The binder covers a mixed surface on its target, a polymerase nucleotidyl transferase domain-containing protein. A helical stretch presents methionine, phenylalanine, leucine and proline among charged side chains, and beside it lie an aspartate-rich patch of strand and loop and a group of leucines.

Target sequence: MRLEEIRQRRADIADLGRRYGAGRIRVFGSVARGEERPDSDIDFLVDLKPGYDMFRQRLPLAEELGEMLHHPVDVLPEHELNPHLREQILREAVDL

The starting design is an 89-residue minibinder: SKAESRRRVRLAIGEARRILRRIADKKPKEAERLDKRLREVSVDDPDEVTDILKQVAAVARGASPLMFYRASELLPAFEGLAAAIKAAQ

Binder helix 1 runs from target F55 and R56, past L59, P60 and E63, to the acidic D41 and D43. Binder helix 4 meets target M54, F55, R58, D74, L76 and E80. All structures and binding effects described here are computed predictions, not measurements. Each trial makes one or more swaps in the incumbent, the best binder so far.

## Trial 1: positions 7 and 77

R7→F with A77→E scores about level with the starting design. F7 gives up the salt bridge to target E63 and finds no steady partner, while E77 still rests against target M54 but leaves F55. Neither lost contact appears essential, and the start remains the incumbent.

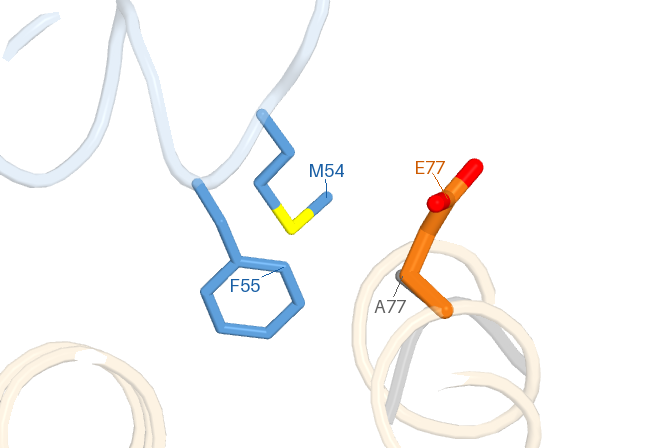
A77→E beside target M54 and F55, with the old side chain in gray, the new one in orange and target residues in blue. Only one of the repeated predictions is pictured each time, with dashes for its possible hydrogen bonds; the text goes by what most predictions agree on, which may be fewer bonds.

## Trial 2: positions 10 and 81

R10→E and L81→F together leave predicted binding about the same. Position 10 has no steady target contact with either charge. F81 loses the leucine's contact with target F55, and binder A77 also leaves that ring as binder L11 reaches it, which may compensate. Neither swap is kept.

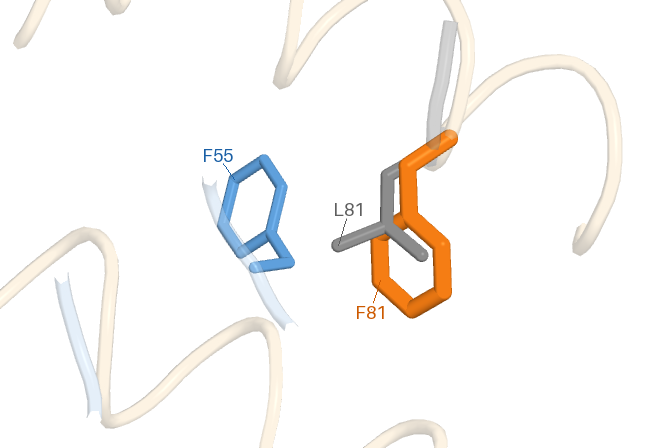
L81→F near target F55.

## Trial 3: positions 70 and 78

The pairing of R70→F and F78→R scores far below the incumbent. F70 lies against target R58 and L76 but lacks the arginine's salt bridge to D74 and hydrogen bond to the V75 backbone. R78 loses the contact with target F55, as does binder L81. Putting a charge into the nonpolar group around F55 is a plausible cost, though the two swaps cannot be separated.

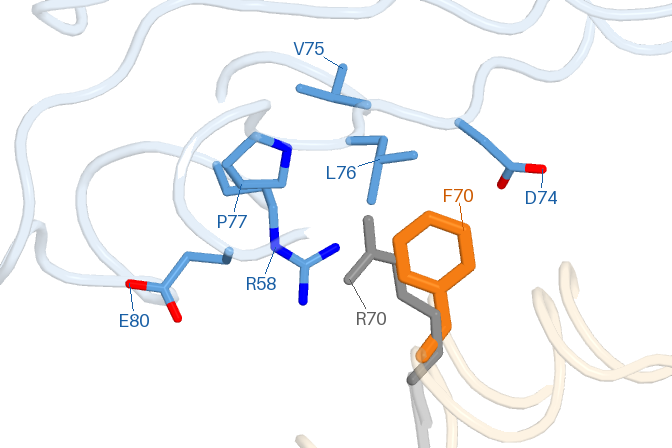
R70→F among target R58, D74, V75 and L76.

## Trial 4: position 11

L11→P is predicted to bind worse. Proline still touches target L59 and P60 but no longer reaches E63, and binder E15 loses its salt bridge to target R58. Proline has no backbone amide hydrogen, so it may also distort helix 1 in the middle of its contact face.

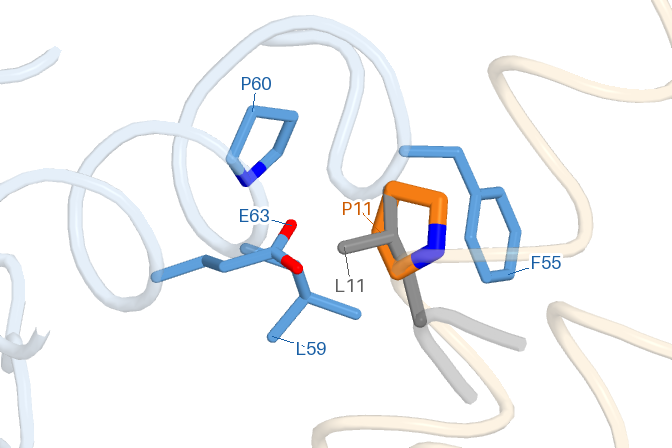
L11→P facing target F55, L59, P60 and E63.

## Trial 5: positions 12 and 22

With A12→M and R22→N, the design scores on a par with the incumbent, which stays. M12 touches target F55 as alanine does. N22 exchanges the salt bridges to target D41 and D43 for a hydrogen bond to D74, and binder R18 gains contact with target A62. These gains may offset the lost charge pairing.

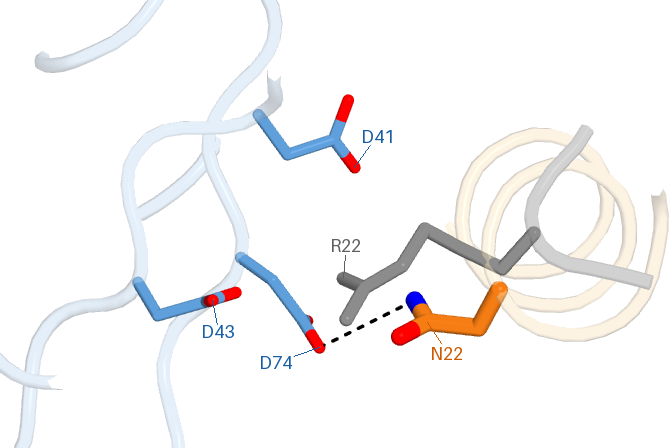
R22→N beside target D41, D43 and D74.

## Trial 6: position 21

R21→H makes no appreciable difference to predicted binding. Histidine preserves the contact with target P72 and adds a hydrogen bond to D41, while binder R70 loses its hydrogen bond to the target V75 backbone. The ring seems an adequate substitute, but it is not carried forward.

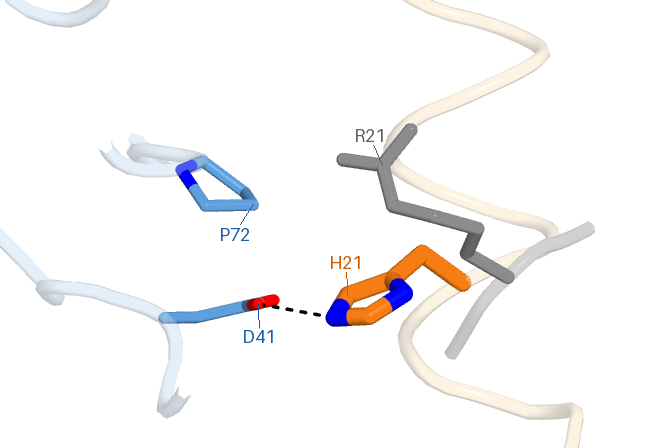
R21→H with target D41 and P72.

## Trial 7: position 22

The R22→H variant scores about even with the incumbent and is set aside. A hydrogen bond to target D41 replaces the salt bridges to D41 and D43, and binder R21 slips off target P72. As in trial 5, a polar side chain seems sufficient at this acidic patch.

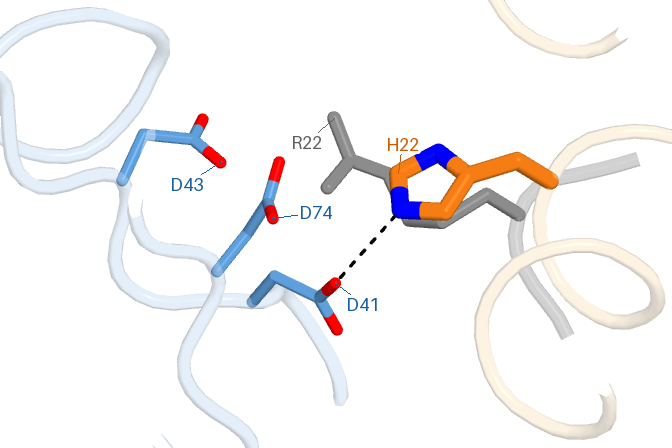
R22→H near target D41, D43 and D74.

## Trial 8: position 21

R21→T scores below the incumbent. The short threonine loses target P72 and makes no other steady contact, whereas arginine and histidine both reach the target. Since the P72 contact disappears without penalty in trial 7, that loss is probably only part of the reason. Threonine's β-branched shape may also suit the helix poorly.

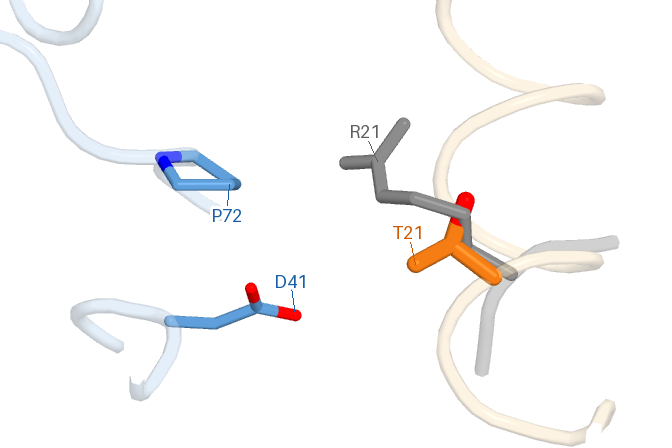
R21→T opposite target D41 and P72.

## Trial 9: position 8

R8→H is predicted to bind better, and the variant becomes the incumbent. Arginine lies against target F55 and R56, placing its positive charge close to that of R56. Histidine keeps both contacts and adds a hydrogen bond to the F55 backbone, while binder L66 picks up target L85. Relief of repulsion by a mostly neutral ring, together with the new bond, is a likely explanation.

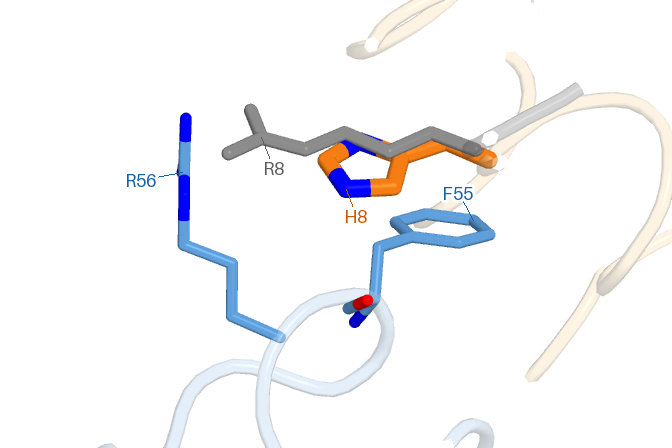
R8→H against target F55 and R56.

## Trial 10: positions 70 and 73

Combining R70→I and E73→T gives a design that scores above the incumbent, and both swaps are carried forward with H8. I70 stays on target L76, giving up the D74 salt bridge and V75 backbone bond but removing a positive charge near target R58. T73 holds R58 by a hydrogen bond instead of a salt bridge and removes a negative charge near target E80. Binder L66 and Y69 also gain contact with target L76.

Less repulsion and better nonpolar cover of L76 may outweigh the lost salt bridges, but neither swap can be credited alone.

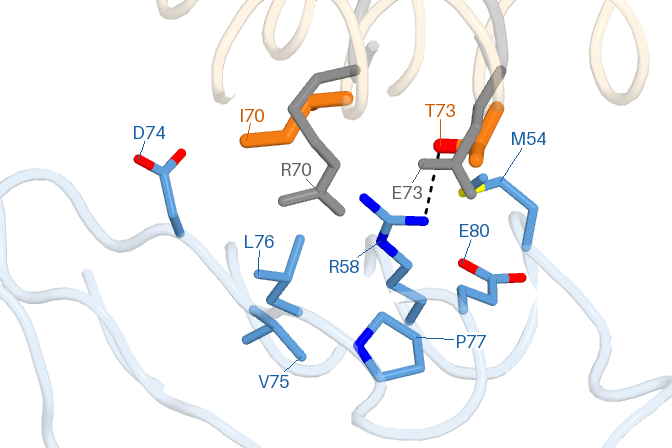
R70→I and E73→T among target M54, R58, D74, L76 and E80.

## Trial 11: positions 11 and 18

L11→H plus R18→K is predicted to bind far worse. K18 reproduces the arginine's salt bridge to target D74 and hydrogen bond to the V73 backbone. H11 still meets target L59 and P60 and now hydrogen-bonds to E63, while binder L66 leaves target L76. A polar ring on a nonpolar patch is the more likely cause, although the trial does not isolate it.

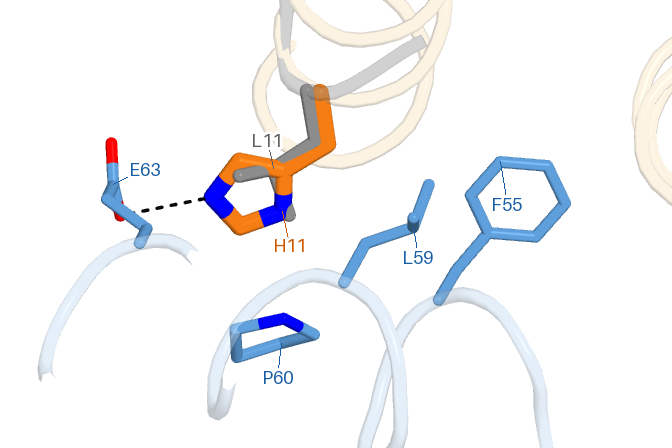
L11→H facing target F55, L59, P60 and E63.

## Trial 12: position 69

After Y69→E, the design scores much like the incumbent, and the swap is dropped. Tyrosine touches target L76, E80, L81 and L85 and hydrogen-bonds to E80. Glutamate keeps L85 and shifts to target N82, bonding to its backbone, while binder L66 and I70 lose target L76. The contacts do not explain why so much rearrangement costs so little.

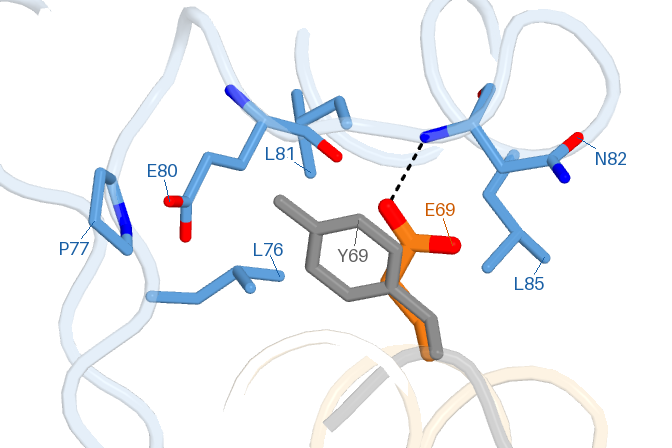
Y69→E near target L76, E80, L81, N82 and L85.

## Trial 13: position 15

E15→L is predicted to bind about as well as the incumbent, which is retained. The swap removes a negative charge near target D74, but leucine only grazes D74 and L59, where glutamate rests against L59. Binder A12 also loses target F55, and binder L66 and Y69 lose target L76. Looser packing may cancel any electrostatic benefit.

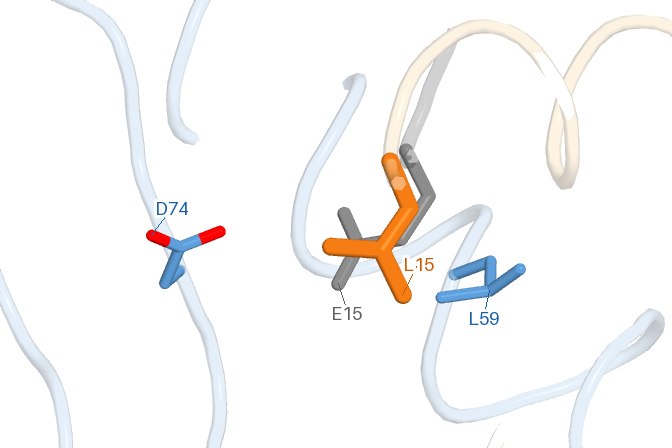
E15→L beside target L59 and D74.

## Trial 14: position 69

Y69→H scores above the incumbent and is carried forward. Histidine stays against target E80, L81 and L85, without the tyrosine's L76 contact or hydrogen bonds to E80, and binder L66 also leaves L76. No new contact accounts for the gain. The smaller ring may fit more comfortably than tyrosine while keeping contacts that glutamate abandons.

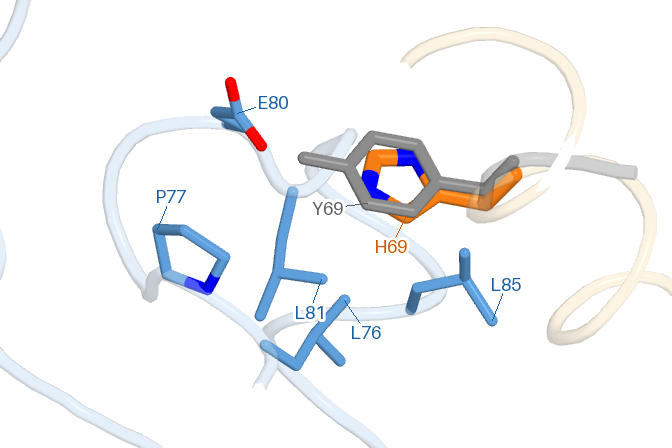
Y69→H among target L76, E80, L81 and L85.

## Trial 15: position 78

Predicted binding is essentially unchanged by F78→M, so phenylalanine stays. Methionine only brushes target F55, and binder H8 loses its bond to the F55 backbone, but binder L74 gains contact with target M54. A flexible nonpolar side chain appears tolerable here.

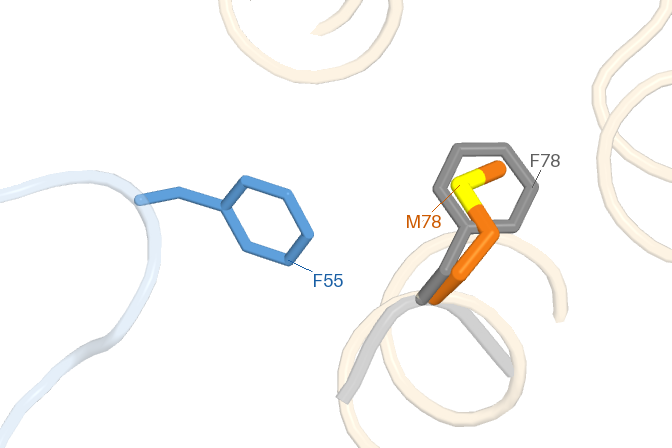
F78→M next to target F55.

## Trial 16: positions 8 and 74

H8→Q with L74→W scores far below the incumbent. Q8 still touches target F55 but loses the backbone hydrogen bond and the R56 contact. W74 settles against target M54, which leucine hardly reaches, and binder R7 loses its salt bridge to target E63. The missing histidine contacts, crowding by tryptophan, or both could be responsible.

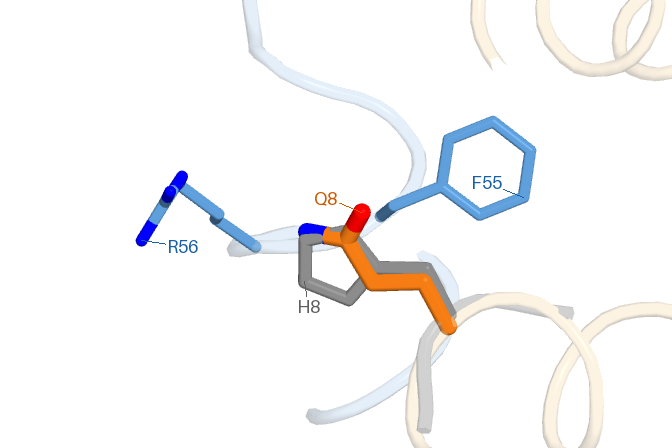
H8→Q beside target F55 and R56.

## The resulting design

The best design is that of trial 14, carrying R8→H, Y69→H, R70→I and E73→T. It is predicted to bind far better than the start, and its interface is modelled with confidence.

Final sequence: SKAESRRHVRLAIGEARRILRRIADKKPKEAERLDKRLREVSVDDPDEVTDILKQVAAVARGASPLMFHIASTLLPAFEGLAAAIKAAQ

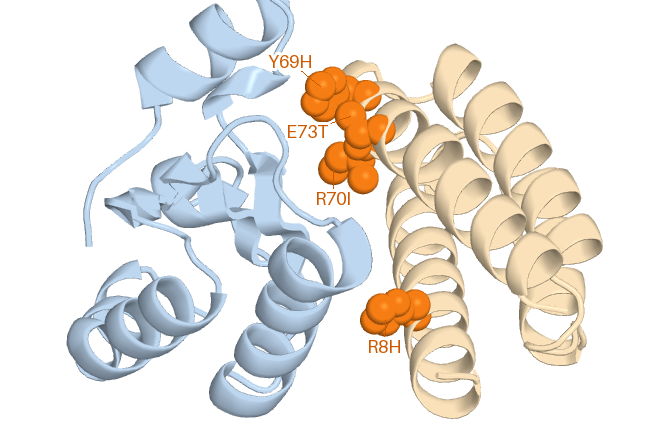
The whole final complex, with the target in pale blue, the binder in pale orange and side chains that differ from the start as orange spheres.

## What this target wants

The predictions favor nonpolar cover for the target's helical patch: binder L11 on target L59 and P60, and binder A12, A77, F78 and L81 around target F55. At binder position 8 they favor histidine, which bonds to the F55 backbone without setting a full positive charge against target R56.

On helix 4, they favor compact, largely neutral side chains: H69 against target E80, L81 and L85, and the jointly tested I70 and T73 against target L76 and R58. At the acidic patch, binder position 21 does better with arginine or histidine than with threonine, and position 22 accepts several polar residues.

The predictions argue against proline within helix 1 and like charges beside target R56. Less certainly, because the swaps come in pairs, they also disfavor like charges near target R58 and E80, a polar residue at binder position 11, and the binder combinations F70 with R78 and Q8 with W74. Several salt bridges appear replaceable, so a side chain's fit with all its neighbors seems a better guide than any one charge pair.